Q: The target is Gene product 88 domain-containing protein: MTATTILLSEMIADFVKDCDKRKAPKLFRIHWDGDFFSPTYVAAWARVIRDNPDVQFWAYTRVQTAAVYLHSQKLSNLALYFSADPDNVDVARFLEGKGIRIAYVDTTFAQGKALFPKAVRCPENNKAIDLISDKGSACARCGLCVNGRNNVLFSTTKK

The starting minibinder is: MIITVSIILFYDEDDNLLGAIANSQLKPRPEEEVKREIMEMAREKYPEFKNAVSGKIRSAELEV

The predicted pose of the binder on its target:
Amino acid sequence: MTATTILLSEMIADFVKDCDKRKAPKLFRIHWDGDFFSPTYVAAWARVIRDNPDVQFWAYTRVQTAAVYLHSQKLSNLALYFSADPDNVDVARFLEGKGIRIAYVDTTFAQGKALFPKAVRCPENNKAIDLISDKGSACARCGLCVNGRNNVLFSTTKK
Amino acid sequence: MIITVSIILFYDEDDNLLGAIANSQLKPRPEEEVKREIMEMAREKYPEFKNAVSGKIRSAELEV
Repeated sequence: MTATTILLSEMIADFVKDCDKRKAPKLFRIHWDGDFFSPTYVAAWARVIRDNPDVQFWAYTRVQTAAVYLHSQKLSNLALYFSADPDNVDVARFLEGKGIRIAYVDTTFAQGKALFPKAVRCPENNKAIDLISDKGSACARCGLCVNGRNNVLFSTTKK
Repeated sequence: MIITVSIILFYDEDDNLLGAIANSQLKPRPEEEVKREIMEMAREKYPEFKNAVSGKIRSAELEV
């Protein structure tokens, strides 16, 4: 086990221990900023995800090789998306053909829908539900990205 | 190549743990700056973190 895997495992174990102590939901987002920079790093995450089946992870990546690798590991507790836009759409369609979920952004939903006909428009981005309400935020009610079941469309113009 | 991986845990005003976000960077940044930036964005973008009032950050530098 690499030093990278050991360090990540310790950090996740601290999170899990704290969740257990507090009886908190085990939800972990991989990367707000940054990505899977090397094969060693992505392999460490795959090991950590596999070793923590009670934690639900979700991640976005723009790195094709990382997406293929993580998908191949058959991690039931990982909702994985390849982040796509018009500049990498050919790669995205190839990866979709392998069963990898796509998070696609374009200027309009129609452009994305033409490329990914079965994708679901993000309800918040499409203004189908309010971002904030008395019953919580739209993402809490949606659950779309955390479950990993659908390709997702985003629009920079919301049209 | 050396990267910095940070894990940020988020807590509400009653000290309930709401969840966690990992972050990775090619260039080192002060931990308090990273924590503040990610907490602000997480509270804005994610319902699971909208009530976050404090955070704990842990970082490691990894050669990859």

A: Every structure and outcome here is predicted, and nothing comes from a binding measurement.

Q: What does N23H do in the binder's second strand?

A: Predicted affinity is about the same. Histidine still rests against target Asp33, but loses asparagine's hydrogen bond to its backbone, as does neighboring binder Ser24. The starting design stays.

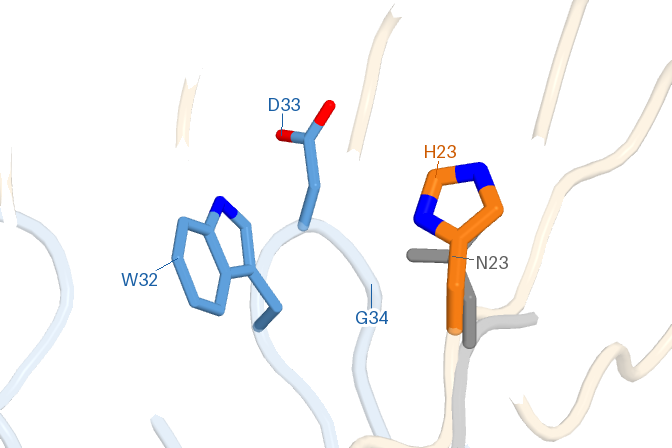
N23H beside target Trp32, Asp33 and Gly34, with the old side chain gray, the new orange and target residues blue. These views use one predicted model apiece and draw its polar contacts as dashes; a bond that most other predictions lack is treated as absent in the text.

Q: And L26I, in the following loop?

A: The predicted effect is neutral. Both isomers lie against target Phe37, which apparently accepts either shape. Leucine remains.

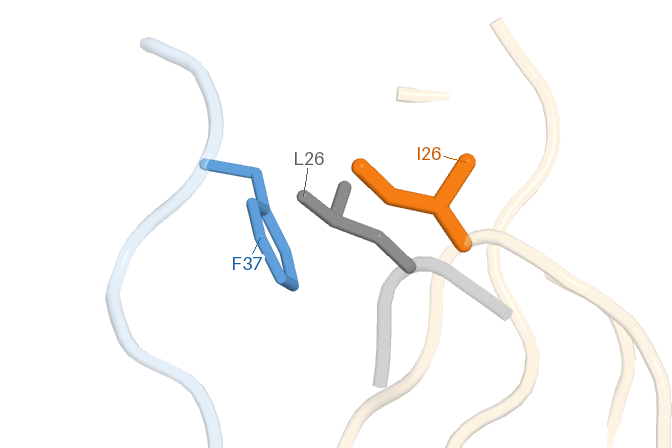
L26I with target Phe37.

Q: What about I7M, in the first strand?

A: Predicted affinity hardly moves. Methionine touches target Met11 and Phe28, just as isoleucine does. New contacts elsewhere, including binder Val5 with target Met11, bring no clear benefit, and the mutation is dropped.

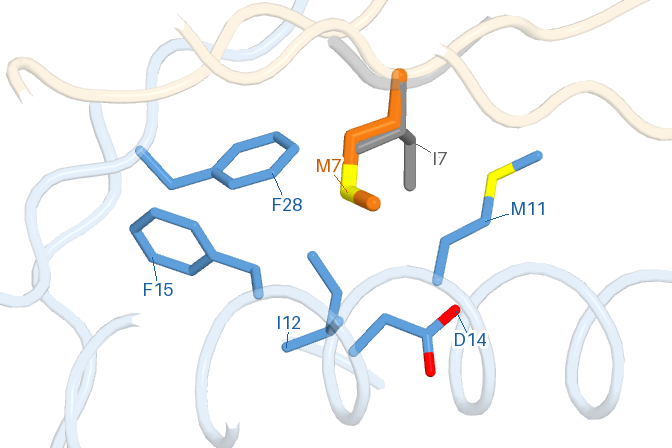
I7M near target Met11, Phe15 and Phe28.

Q: How does S24P+K50R fare, in the second strand and a loop?

A: There is no clear change in predicted affinity. Binder Ser24 originally hydrogen-bonds to the backbone of target Asp33 and Asp35, while binder Lys50 has no consistent partner. The mutant's placement is too uncertain to say what replaces those bonds. Neither mutation is kept.

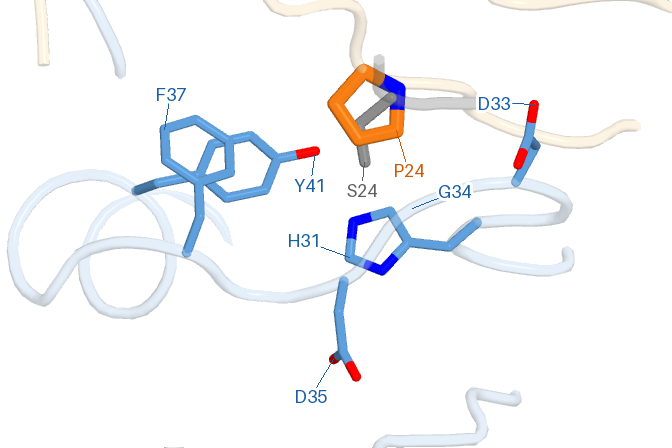
S24P near target Asp33, Asp35, Phe37 and Tyr41.

Q: Back at position 23, what does N23K do?

A: Its predicted effect is neutral. Lysine trades the hydrogen bond to target Asp33's backbone for a salt bridge with that residue and contact with target Trp32. Gain and loss may cancel, and asparagine stays.

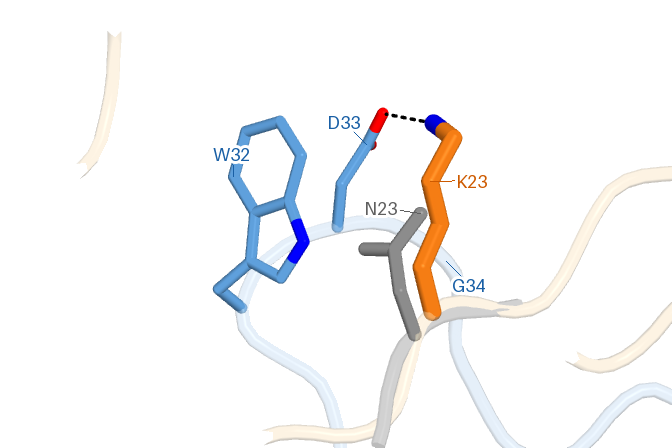
N23K with target Trp32, Asp33 and Gly34.

Q: What happens with I7Y+L17F?

A: Predicted affinity is lower, so both are discarded. Binder Ile7 normally meets target Met11 and Phe28, while the binder's loop residue Leu17 nestles among target Phe15, Asp18, Cys19, Arg22 and Ala24. Aromatic rings may crowd these sites, but there is no reliable model of this complex, and neither mutation can be blamed individually.

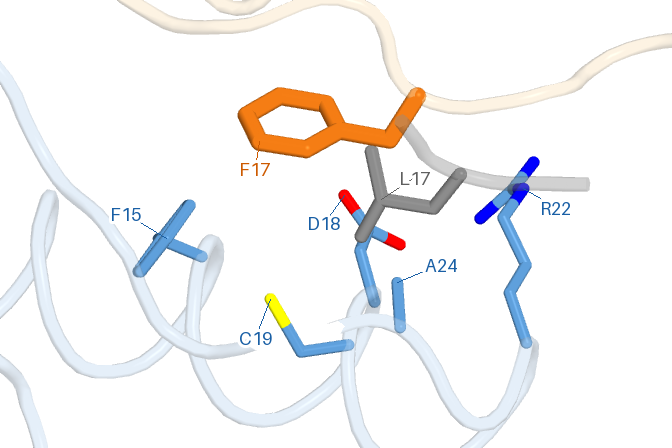
L17F among target Phe15, Asp18, Cys19, Arg22 and Ala24.

Q: And L26M+K45L, in a loop and the helix?

A: Predicted affinity holds level. Binder residues 24 and 26 lose touch with target Phe37, while Leu45 leans on target Trp32 as lysine does, suggesting that this contact needs no charge. The starting sequence is still the best design so far.

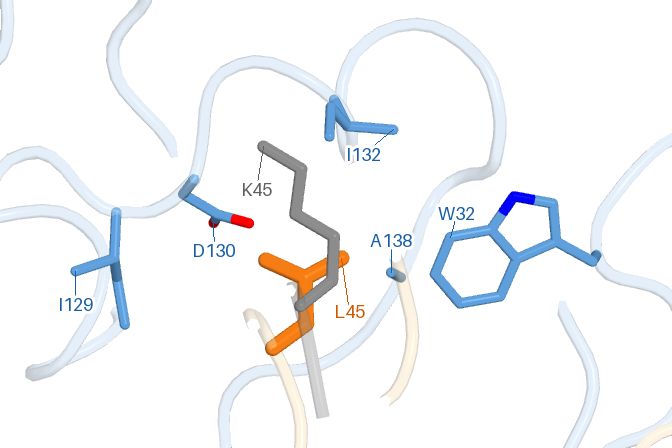
K45L near target Trp32, Ile129 and Asp130.

Q: What comes of I21S+L62M, in the second and third strands?

A: The predicted effect is positive, and both are carried forward. Binder Ser21 retains contact with target Trp32 and adds Arg29. Binder Met62 keeps target Thr4 and Leu7 but exchanges Tyr41 for Leu8. Elsewhere, binder Ile3 leaves target Phe37, and binder Lys45 leaves target Trp32. Flexible methionine may follow the target helix better, though either mutation could be responsible.

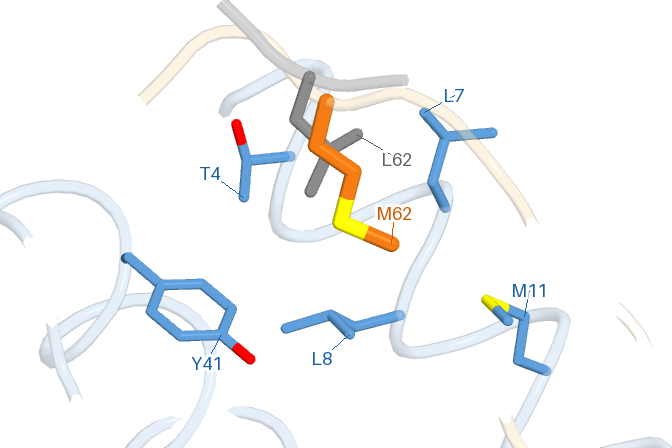
L62M near target Thr4, Leu7, Leu8 and Tyr41.

Q: On that design, what does L9R do in the first strand?

A: Predicted affinity is much higher. Arginine preserves leucine's contacts with target Phe15 and Asp18 and adds a salt bridge to Asp18, while binder Ile7 gains target Ile12. Arginine probably suits this mixed surface because its hydrocarbon stem covers the ring while its charged tip pairs with the acid. This becomes the best design so far.

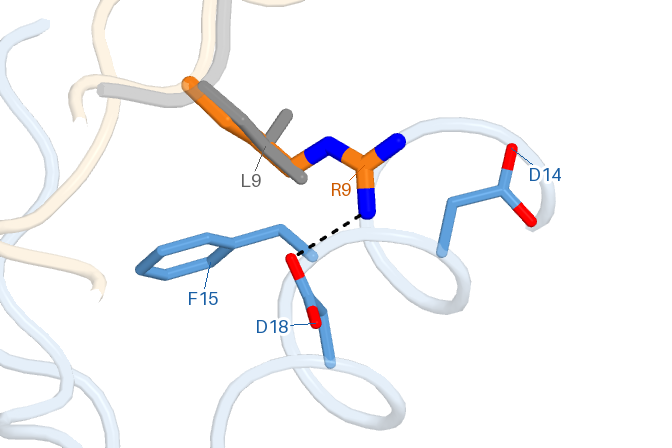
L9R with target Asp14, Phe15 and Asp18.

Q: How about G19L+A20Y, in the second strand?

A: The predicted effect is strongly negative, and the pair is rejected. Binder Gly19 only grazes the target, but Ala20 sits against target Phe15 and Phe28 and forms backbone hydrogen bonds with target Leu27 and Arg29. Bulky side chains could obstruct this close strand pairing, although the mutant cannot be placed reliably enough to tell.

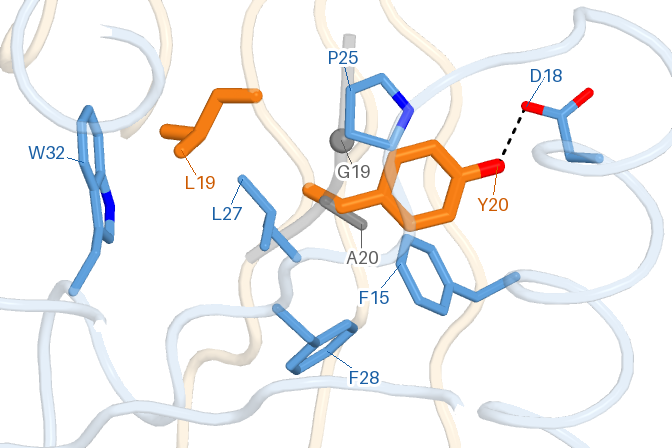
G19L+A20Y near target Phe15, Leu27 and Phe28.

Q: What does V5A+A42S do, in the first strand and the helix?

A: It lowers predicted affinity and is not kept. Binder Val5 presses on target Tyr41, which alanine scarcely reaches, and Ser42 lacks alanine's steady contact with target Trp32. Binder Ala60 also loses target Met11. Reduced nonpolar contact plausibly outweighs a new salt bridge between binder Arg58 and target Glu10.

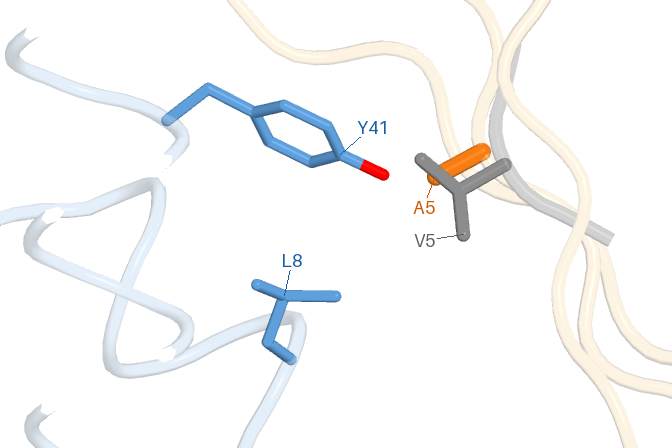
V5A with target Leu8 and Tyr41.

Q: What does the round with N23Y show?

A: Predicted affinity is lower, so asparagine remains. Tyrosine touches target Asp33 without bonding to its backbone, but histidine and lysine lose that bond without penalty in the starting design. The difference may lie next door, where binder Ser24 now loses its hydrogen bond to target Asp35 and its contacts with Phe37 and Tyr41.

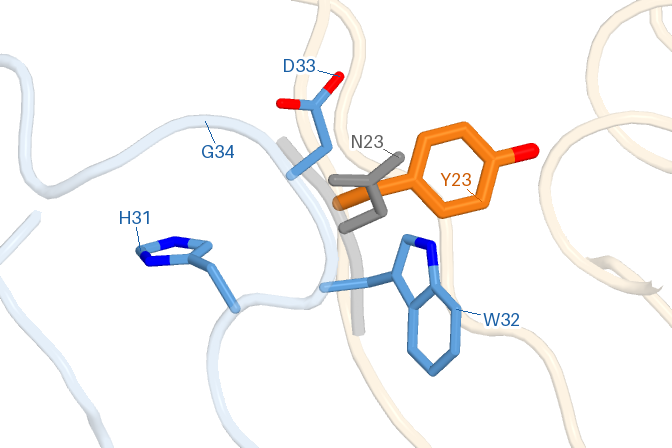
N23Y near target His31, Trp32 and Asp33.

Q: And E48M+S59T, in a loop and the third strand?

A: Predicted affinity is higher, making this the best design so far. Binder Glu48 has no regular partner, whereas methionine brushes target Leu27 and Val146. Either residue at 59 only skims target Met11. Binder Tyr46 gains a hydrogen bond to target Trp58, which may help, but the mutated residues' own contacts explain little.

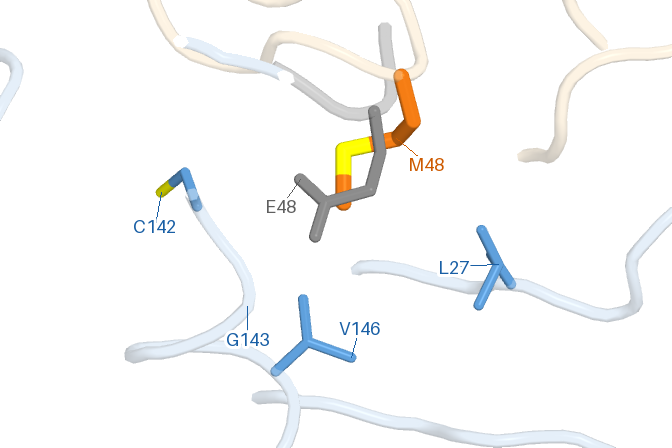
E48M near target Leu27 and Val146.

Q: What about E44F+K45Y, in the helix?

A: The predicted effect is negligible, and neither is adopted. Binder Phe44 meets target Leu131, replacing glutamate's faint contact with target Glu124. Binder Tyr45 stays on target Trp32, but binder Ser21 and Ala42 stop resting against it, so the rings may simply trade some contacts for others.

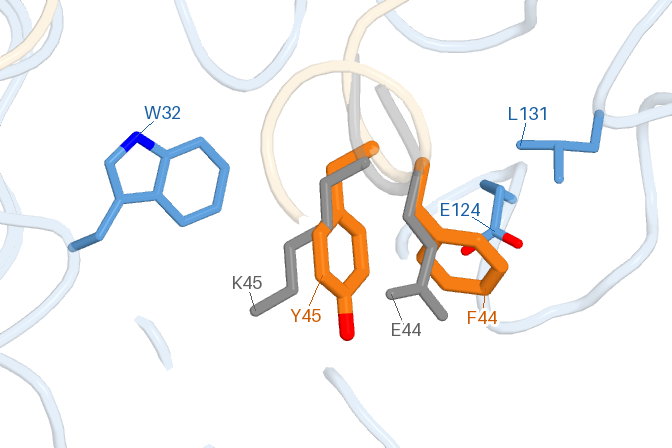
E44F+K45Y with target Trp32, Glu124 and Leu131.

Q: How does L18F+S24G fare, in the second strand?

A: Predicted affinity is far lower, and both are dropped. Binder position 18 remains in marginal contact with target Pro25 and Leu27. Binder Gly24 keeps the backbone bond to target Asp33 but gives up Asp35, Phe37 and Tyr41. Binder Ser21 and Tyr46 also lose hydrogen bonds to target Arg29. Glycine may loosen the strand, though its effect is not isolated.

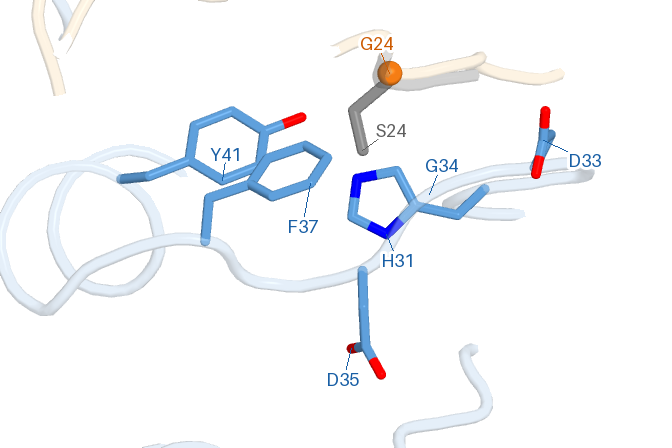
S24G near target Asp33, Asp35, Phe37 and Tyr41.

Q: What does N23L+P47I do?

A: The predicted effect is negative, so neither stays. Binder Leu23 still touches target Asp33, but its side chain cannot make asparagine's hydrogen bonds to the backbone there and at Trp32. In the binder's loop, Ile47 loses proline's contact with target Cys139, and neighboring Tyr46 no longer bonds to target Trp58. Either mutation could account for the decline.

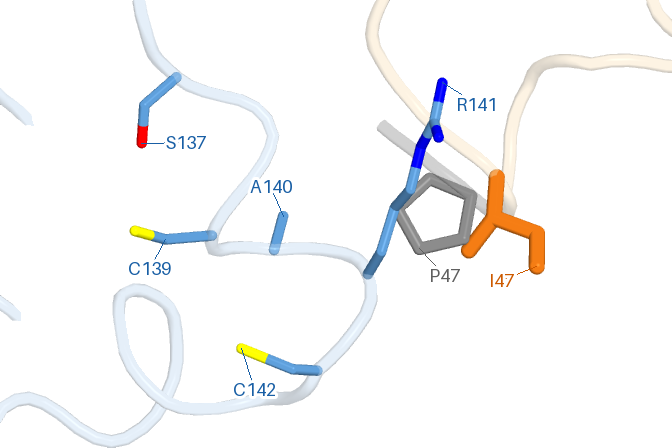
P47I near target Ser137, Cys139 and Ala140.

Q: Which design is best overall?

A: The one carrying L9R+I21S+E48M+S59T+L62M, with a confidently modelled interface and much higher predicted affinity than the start: MIITVSIIRFYDEDDNLLGASANSQLKPRPEEEVKREIMEMAREKYPMFKNAVSGKIRTAEMEV

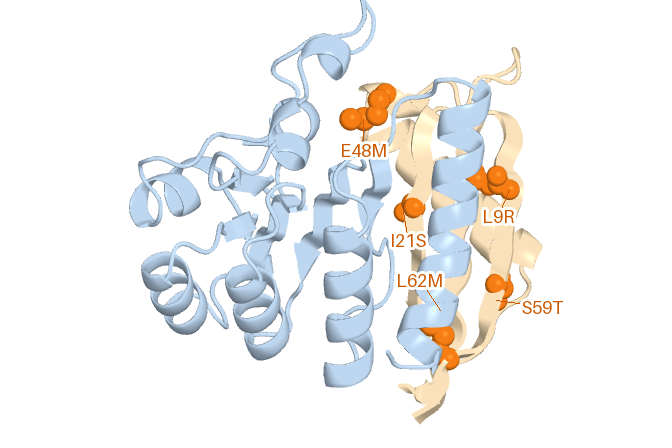
The final complex, with the target pale blue, the binder pale orange and mutated side chains as orange spheres.

Q: What does this target want from a binder?

A: The predictions favor a strand, binder residues 20 to 24, that pairs with the target backbone from Leu27 to Asp35. It carries small side chains at Ala20 and Ala22, and hydrogen-bonding ones at Ser21, Asn23 and Ser24.

Beside it, they favor nonpolar residues at binder positions 5, 7, 17 and 62, covering the target's first helix and Tyr41. That helix also offers charges: binder Arg9 with target Asp18 gives the clearest single predicted gain, while binder Arg58 pairs with target Glu10 and Asp14, and binder Asp15 with target Arg22. Binder Ile38, Met41, Ala42 and Tyr46 supply a largely nonpolar seat for target Trp32.

The predictions disfavor tyrosine at binder position 23. On the evidence of paired mutations only, they also discourage bulk at 19 and 20, aromatic rings at 7 and 17, and changes that strip contacts from binder Val5 and Ala42, from Asn23 and Pro47, or from Ser24 by substituting glycine.